# Redesigning a nanobody against a bacterial carrier domain-containing protein

Our target was a carrier domain-containing protein from bacteria.

Target sequence: MITERLKKVILGELNLDDYYFQDSTTANLVPGWDSLKHIAILASIEKEYGIRFKSLEVIRLKNLGQLQELVARKVEEESERKGE

Starting nanobody, numbered sequentially along the chain: ELQLVESGGGLVQAGGSLTVSCAASGDIRYFDSMGWSRQAPGKERELVAEIFVDGRTKYADTVKGRFTISRDNAKNTLYLQMNSLKPEDTAMYYCAALIFFLGSYTTHWGQGTQVTVSG

Co-folded model of the target and the binder:
């Protein structure tokens, strides 16, 4: 399930008012989501959530649901590192 | 839009060396691979060298031991060091990037830089 927080970051980078995202959503289905925007979206996610992606983690993502799962995992890892 | 801009081509004597560069307008950490291809007049474009996100490299048999591909992530730049150049290496050299993103992919190409080996 795609969170509202993640949805807002993506929509902001794409300059879209709204879009119906599903776990199965791929970049080619979303207006304006090209390879350059994808890179910008990843950077905006890192900033919004205070996380850092590894290159090999992100190049294997096949859909938006996998991106959401990766974000959740990275946030949990960051929380465990800080002991908070 | 992602841009790739090659530079460093020119005229060089056989046996000489030359480095060509490719500047990318995006963060190359997220590129699946980058590489160099070349095309001589009347011939098909051929892969010369490729470097992958994990650092592995791949070379055409005709350039192994003479050419070295590398990249500088901080400068978003790809390099091809060409040593022991032969007239047969004369070609337009193109930078390419393969980006796999959320179930999609695309290949981007630069406009090329001419390398001419005389002698």
């Amino acid at each position: 399930m795609i969170t509202e927080r993640l949805k807002k970051v993506i929509l902001g980078e794409l300059n879209l008012d709204d879009y119906y995202f599903q776990d199965s959503t791929t970049a080619n289905l979303v207006p304006g989501w090209d390879s350059l925007k994808h890179i910008a979206i990843l950077a905006s996610i890192e900033k919004e959530y205070g996380i850092r992606f590894k290159s090999l983690e992100v190049i294997r993502l096949k859909n938006l649901g996998q991106l959401q799962e990766l974000v959740a995992r990275k946030v949990e890892e960051e929380s465990e590192r800080k002991g908070e | 839009e992602l841009q790739l801009v090659e530079s460093g081509g020119g005229l060089v004597q056989a046996g000489g060396s030359l480095t060509v560069s490719c500047a990318a307008s995006g963060d190359i950490r997220y590129f699946d691979s980058m590489g160099w291809s070349r095309q001589a007049p009347g011939k098909e474009r051929e892969l010369v060298a490729e470097i992958f996100v994990d650092g592995r490299t791949k070379y055409a048999d005709t350039v192994k031991g003479r050419f070295t591909i590398s990249r500088d992530n901080a400068k978003n730049t790809l390099y091809l060091q060409m040593n022991s150049l032969k007239p047969e290496d004369t070609a337009m050299y193109y930078c390419a990037a393969l980006i796999f993103f959320l179930g999609s992919y695309t290949t981007h190409w630069g406009q090329g830089t001419q390398v001419t080996v005389s002698g």

Every structure and outcome here came from computational prediction, and none was measured in an assay.

## Round 1: F101H+G103E

I'd call F101H+G103E a heavy loser for predicted binding. In the parent, meaning the best design so far, F101 of CDR3 nestled against target A27, W33, D34, S35 and H38, while binder G103 shared a backbone hydrogen bond with target K62. The variant could not be placed reliably, so I couldn't say which contact failed. The starting design stayed the parent.

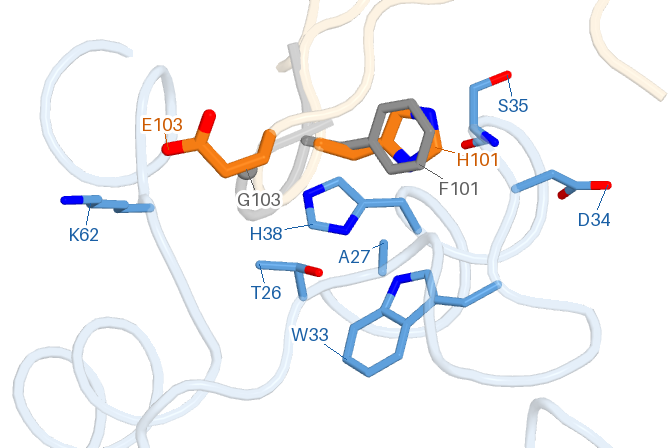
F101H+G103E near target W33, H38 and K62, with old side chains gray, new ones orange and target residues blue. Here and below, any dashes link polar atoms that lie close in one sampled model; only those that persist from model to model count as bonds in the text.

## Round 2: I99S+G103M

I99S+G103M left the binder's modelled hold on the target far looser than the parent's. Binder I99 had rested against target S35. Serine may have been too short to do that, or methionine may have crowded the loop at 103, but there was no trustworthy complex to inspect.

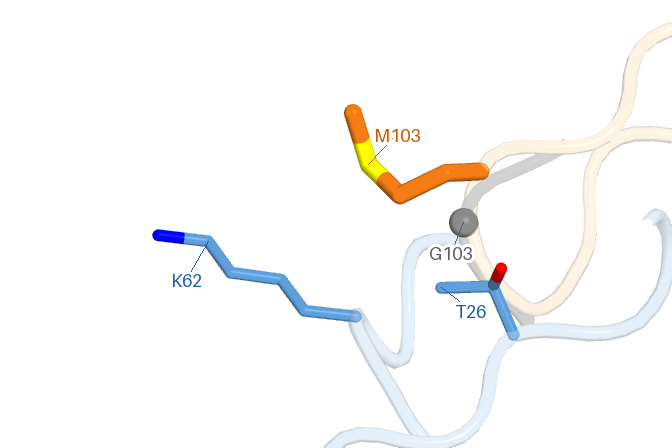
G103M beside target T26 and K62.

## Round 3: V53W+G103V

The V53W+G103V variant was predicted to bind much less avidly than the parent. Binder V53, in CDR2, had met target I59. Both substitutions added bulk, and no clear binding mode emerged. Glycine allows backbone shapes that valine resists, which made 103 a suspect without clearing the tryptophan.

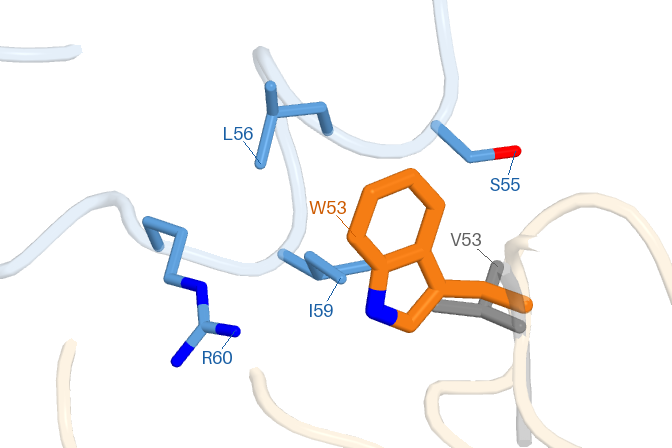
V53W with target S55, L56, I59 and R60.

## Round 4: S104R+T106H

The binder bearing S104R+T106H engaged the target far less tightly than the parent in the prediction. Binder S104 had hydrogen-bonded to the backbone of target N28, while T106 only grazed target S35. Arginine perhaps could not reproduce serine's short-range bond, though the variant's placement was too uncertain to tell.

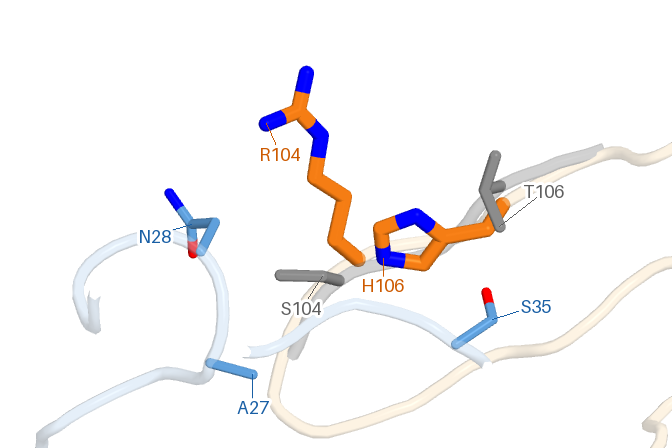
S104R+T106H near target A27, N28 and S35.

## Round 5: L102T+G103A

With L102T+G103A, expected affinity decreased sharply. Binder L102 had sat among target A27, W33, H38, L61, N63 and L67, its backbone bonded to A27 and L61. The variant found no dependable position. Small, polar threonine plausibly suited this largely hydrophobic pocket poorly, but the glycine had changed too.

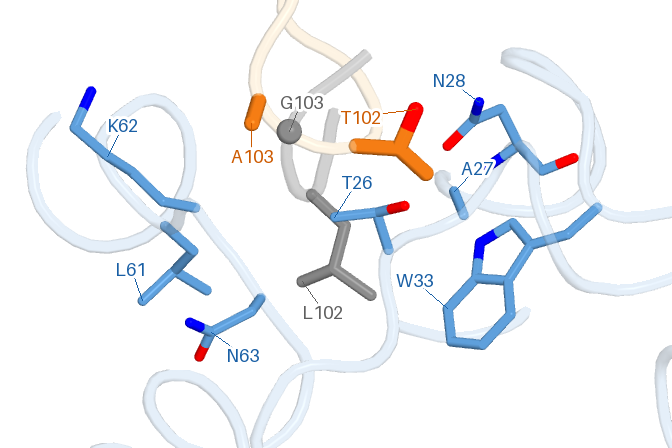
L102T+G103A laid onto the parent's pose, near target A27, W33, L61 and K62.

## Round 6: L102V+G103D

L102V+G103D gave a large loss in predicted affinity, and its geometry was unresolved. Valine kept binder position 102 hydrophobic but shortened its reach into the pocket, while aspartate replaced the glycine. Any attraction to nearby target K62 apparently could not compensate.

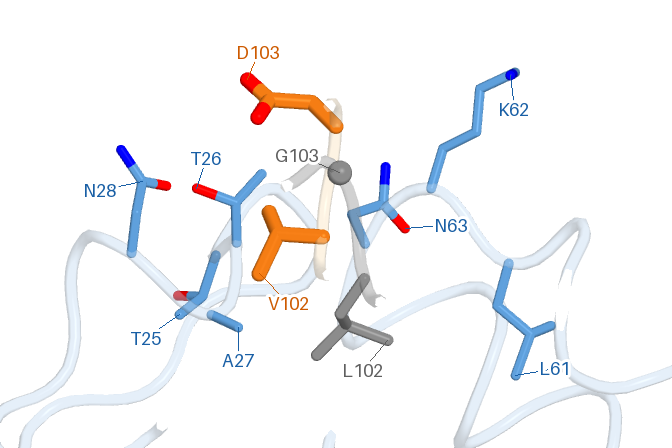
L102V+G103D laid onto the parent's pose, near target A27, L61, K62 and N63.

## Round 7: L102M+T106N

I'd call L102M+T106N a loser for computed binding. Flexible methionine may have filled the target pocket less snugly than branched leucine, and asparagine replaced a threonine that hardly reached the target. Without a credible complex, that remained a guess. The starting design was still the parent.

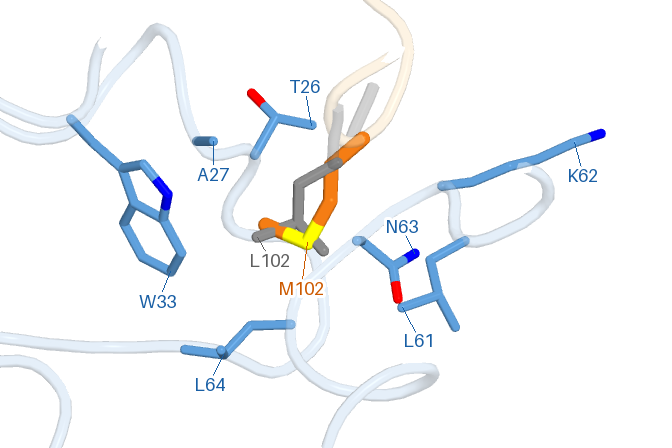
L102M among target A27, W33, L61 and L64.

## Round 8: D32V+S33R

D32V+S33R left the predicted hold tighter than the parent's. In CDR1, D32 had only brushed target I59, whereas V32 settled against it. Binder position 33 made no lasting contact before or after.

Elsewhere, binder R29 gained contact with target S55, binder Y30 and F31 lost target I39, and binder E1 approached the like charge of target D34. Putting a hydrocarbon in place of a carboxylate beside isoleucine made chemical sense, but neither substitution was tested alone. Both were carried forward.

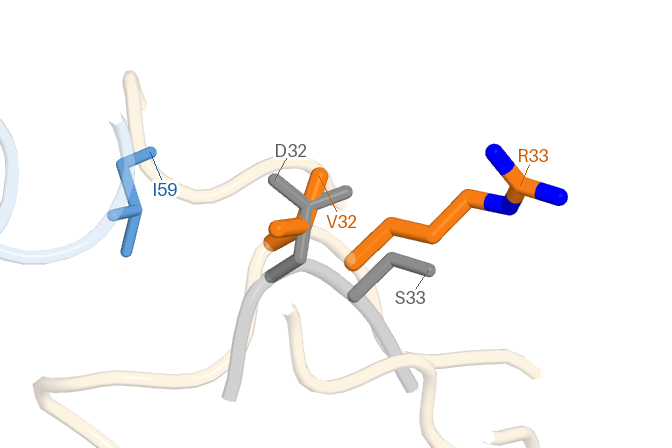
D32V+S33R with target I59.

## Round 9: G103Y+S104G

The G103Y+S104G variant was expected to bind far less avidly than the new parent, where these positions had hydrogen-bonded to target K62 and N28. No convincing complex formed in the model. A glycine one place along apparently could not stand in for G103, although the lost serine could also have mattered.

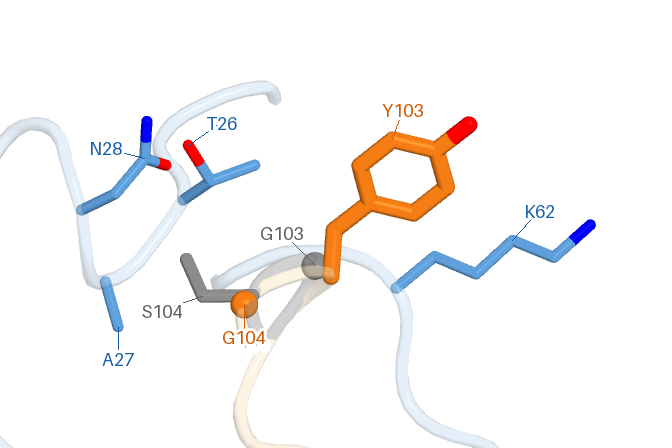
G103Y+S104G near target T26, A27, N28 and K62.

## Round 10: Y30F+V32Y

The binder bearing Y30F+V32Y engaged the target more tightly than the parent, as modelled. Binder Y30 had touched target L42 and V58 and hydrogen-bonded to E46. F30 gave up that bond but lay against target I39, L42, F53 and V58, a hydrophobic patch that seemed well suited to a plain ring.

Binder Y32 kept the contact with target I59, and F31 recovered target I39, while R29 eased away from target S55. The pair shared the credit, and this variant became the parent.

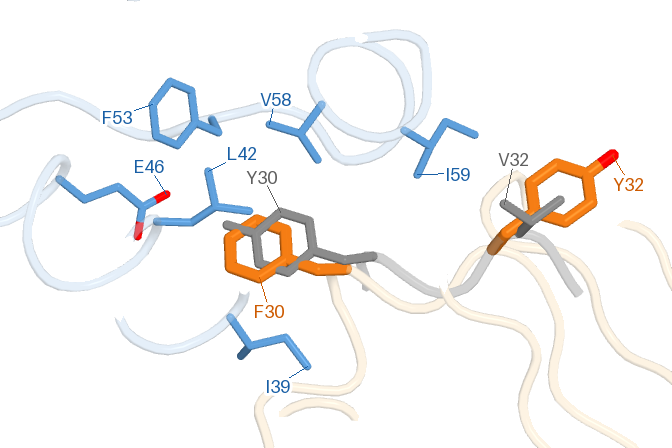
Y30F+V32Y with target I39, L42, E46, F53, V58 and I59.

## Round 11: F31I+T106M

With F31I+T106M, predicted affinity dropped steeply. Binder F31 had leaned on target I39, and T106 had been at the fringe of target S35. Either the missing ring or the longer methionine could have been responsible, and the variant's uncertain placement settled nothing.

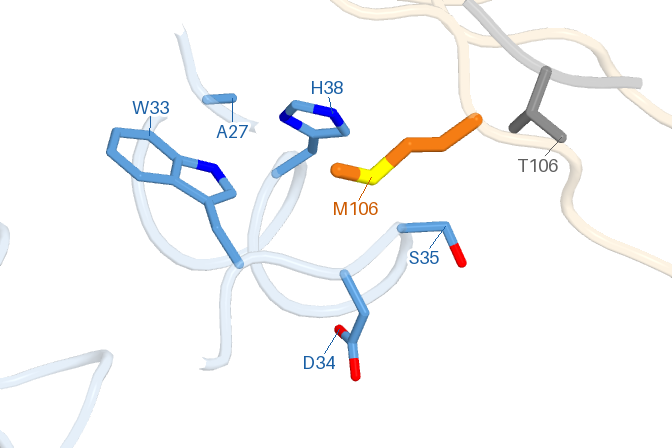
T106M with target W33, D34, S35 and H38.

## Round 12: R29K+F100W

R29K+F100W brought a large loss of computed affinity. Binder K29 kept arginine's salt bridge to target E46 and backbone bond to S55, and added a bond to the backbone of target F53. It no longer lay against target R52, yet stayed near that positive charge. Binder W100 met target I59 as F100 had, and S104 gained hydrogen bonds to target N28. These contacts did not explain so large a loss.

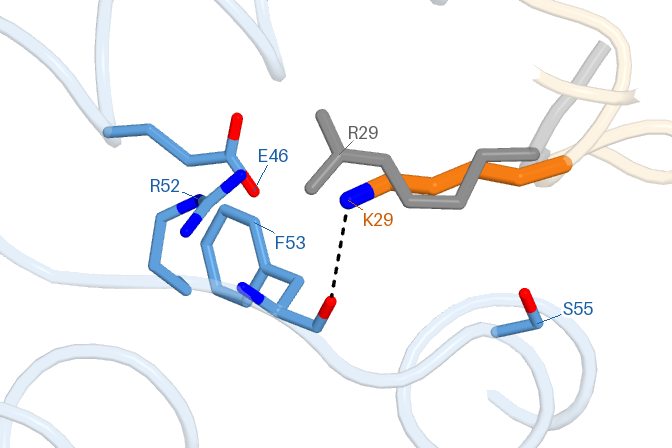
R29K near target E46, R52, F53 and S55.

## Round 13: F30Y+F101G

I'd call F30Y+F101G a loser for modelled binding. Binder Y30 regained its bond to target E46 but lost F53. Where binder F101 had covered target A27, D34, S35 and H38, glycine merely skimmed H38 and L61. Removing that ring probably cost useful surface, though I couldn't separate the two effects.

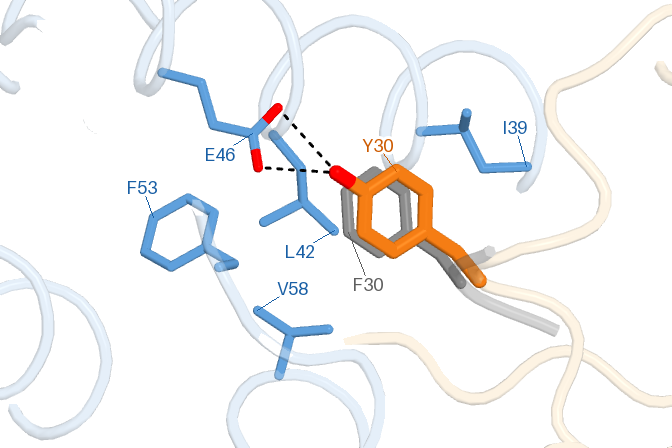
F30Y among target I39, L42, E46, F53 and V58.

## Round 14: L102Y+G103E

L102Y+G103E left the computed hold much looser than the parent's. Binder Y102 lost leucine's backbone bond to target A27 and its contacts with W33, L64 and L67, picking up L61 and K62 instead. Binder E103 lost the backbone bond to target K62, while T106 gained a bond to target S35. My reading was that the larger side chains unseated the loop.

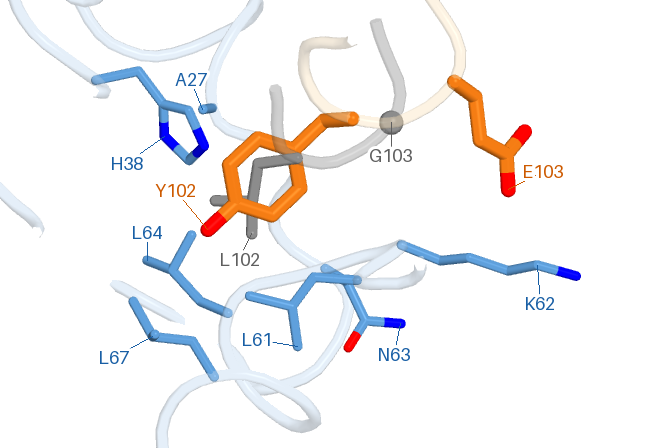
L102Y+G103E with target A27, H38, L61, K62, L64 and L67.

## Round 15: T57I+Y105E

The T57I+Y105E variant was predicted to bind more avidly than the parent. Neither binder position, 57 in CDR2 or 105 in CDR3, had a steady target contact before or after. Binder E1 no longer sat near target D34, perhaps easing repulsion, but the contacts offered no direct explanation. Both substitutions passed into the parent.

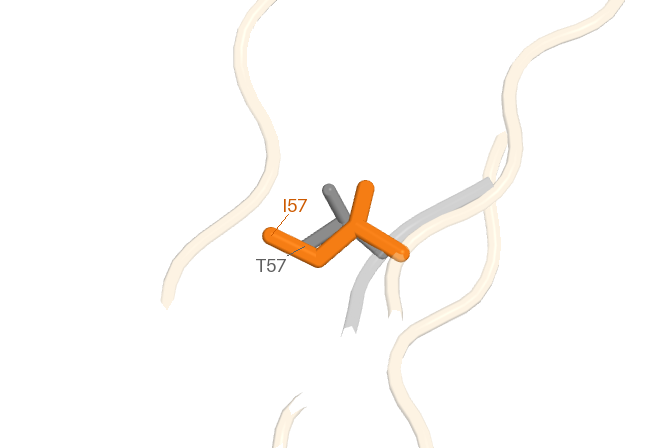
T57I, with no target residue close enough to draw.

## Round 16: R29H+Y32D

The binder bearing R29H+Y32D was modelled as engaging the target less tightly than the parent. Binder H29 still hydrogen-bonded to target F53 and S55, but lost the E46 salt bridge and the contact with R52. Binder D32 set a charge against hydrophobic target I59. Either change could have hurt. Binder L2 also lost target L36, while S104 gained a bond to target N28.

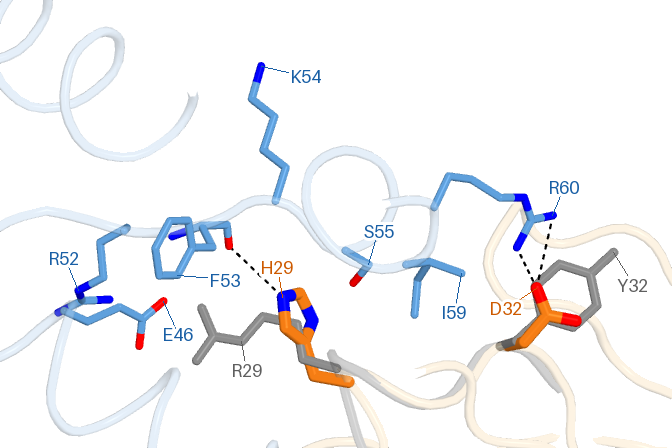
R29H+Y32D near target E46, R52, F53, S55 and I59.

## Round 17: F30I+H108D

With F30I+H108D, expected affinity decreased, and the parent stayed. Binder I30 kept target I39 and V58 but no longer reached L42, and D108 lost histidine's hydrogen bond to target S35. Binder L2 slipped off target L36, although G103 gained a backbone bond to target L61. Both new side chains may simply have been too short.

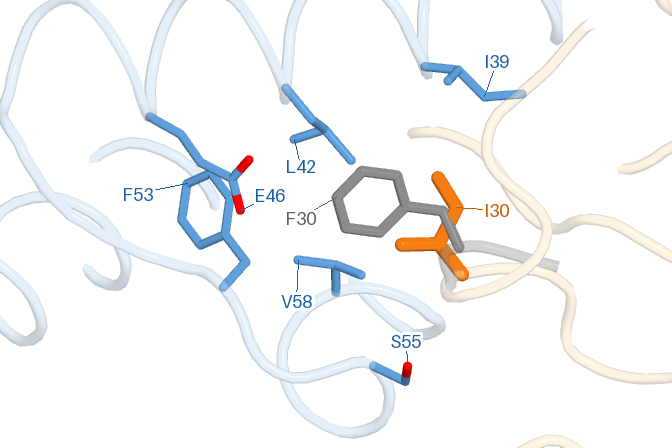
F30I with target I39, L42, F53 and V58.

## Y30F+D32Y+S33R+T57I+Y105E

The best design came from round 15, and its predicted binding was far better than the starting nanobody's, with moderate confidence in the modelled interface.

Final sequence: ELQLVESGGGLVQAGGSLTVSCAASGDIRFFYRMGWSRQAPGKERELVAEIFVDGRIKYADTVKGRFTISRDNAKNTLYLQMNSLKPEDTAMYYCAALIFFLGSETTHWGQGTQVTVSG

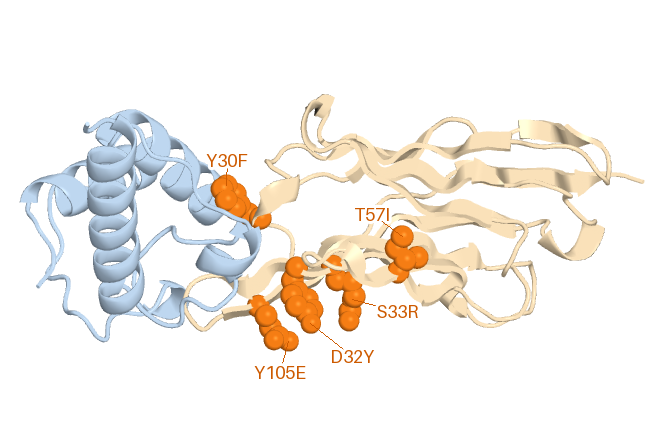
The final complex, with the target pale blue, the binder pale orange and side chains changed from the start as orange spheres.

So what did this target want? In CDR3, the predictions favored aromatic F101 against target W33 and H38, leucine at 102 in the adjoining pocket, and glycine at 103, bonded to the backbone of target K62. Binder I99 and H108 supported these at target S35.

In CDR1, they favored arginine at 29 beside target E46 and R52, phenylalanines at 30 and 31 on the hydrophobic patch around target I39, and an uncharged valine or tyrosine at 32, joining binder V53 and F100 at target I59. Binder R33, I57 and E105 came along without steady contacts.

They disfavored replacing G103, swapping L102 even for another hydrophobic residue, removing the rings at 30, 31 or 101, and altering S104 or T106. Because substitutions always came in pairs, each of these preferences remained an inference.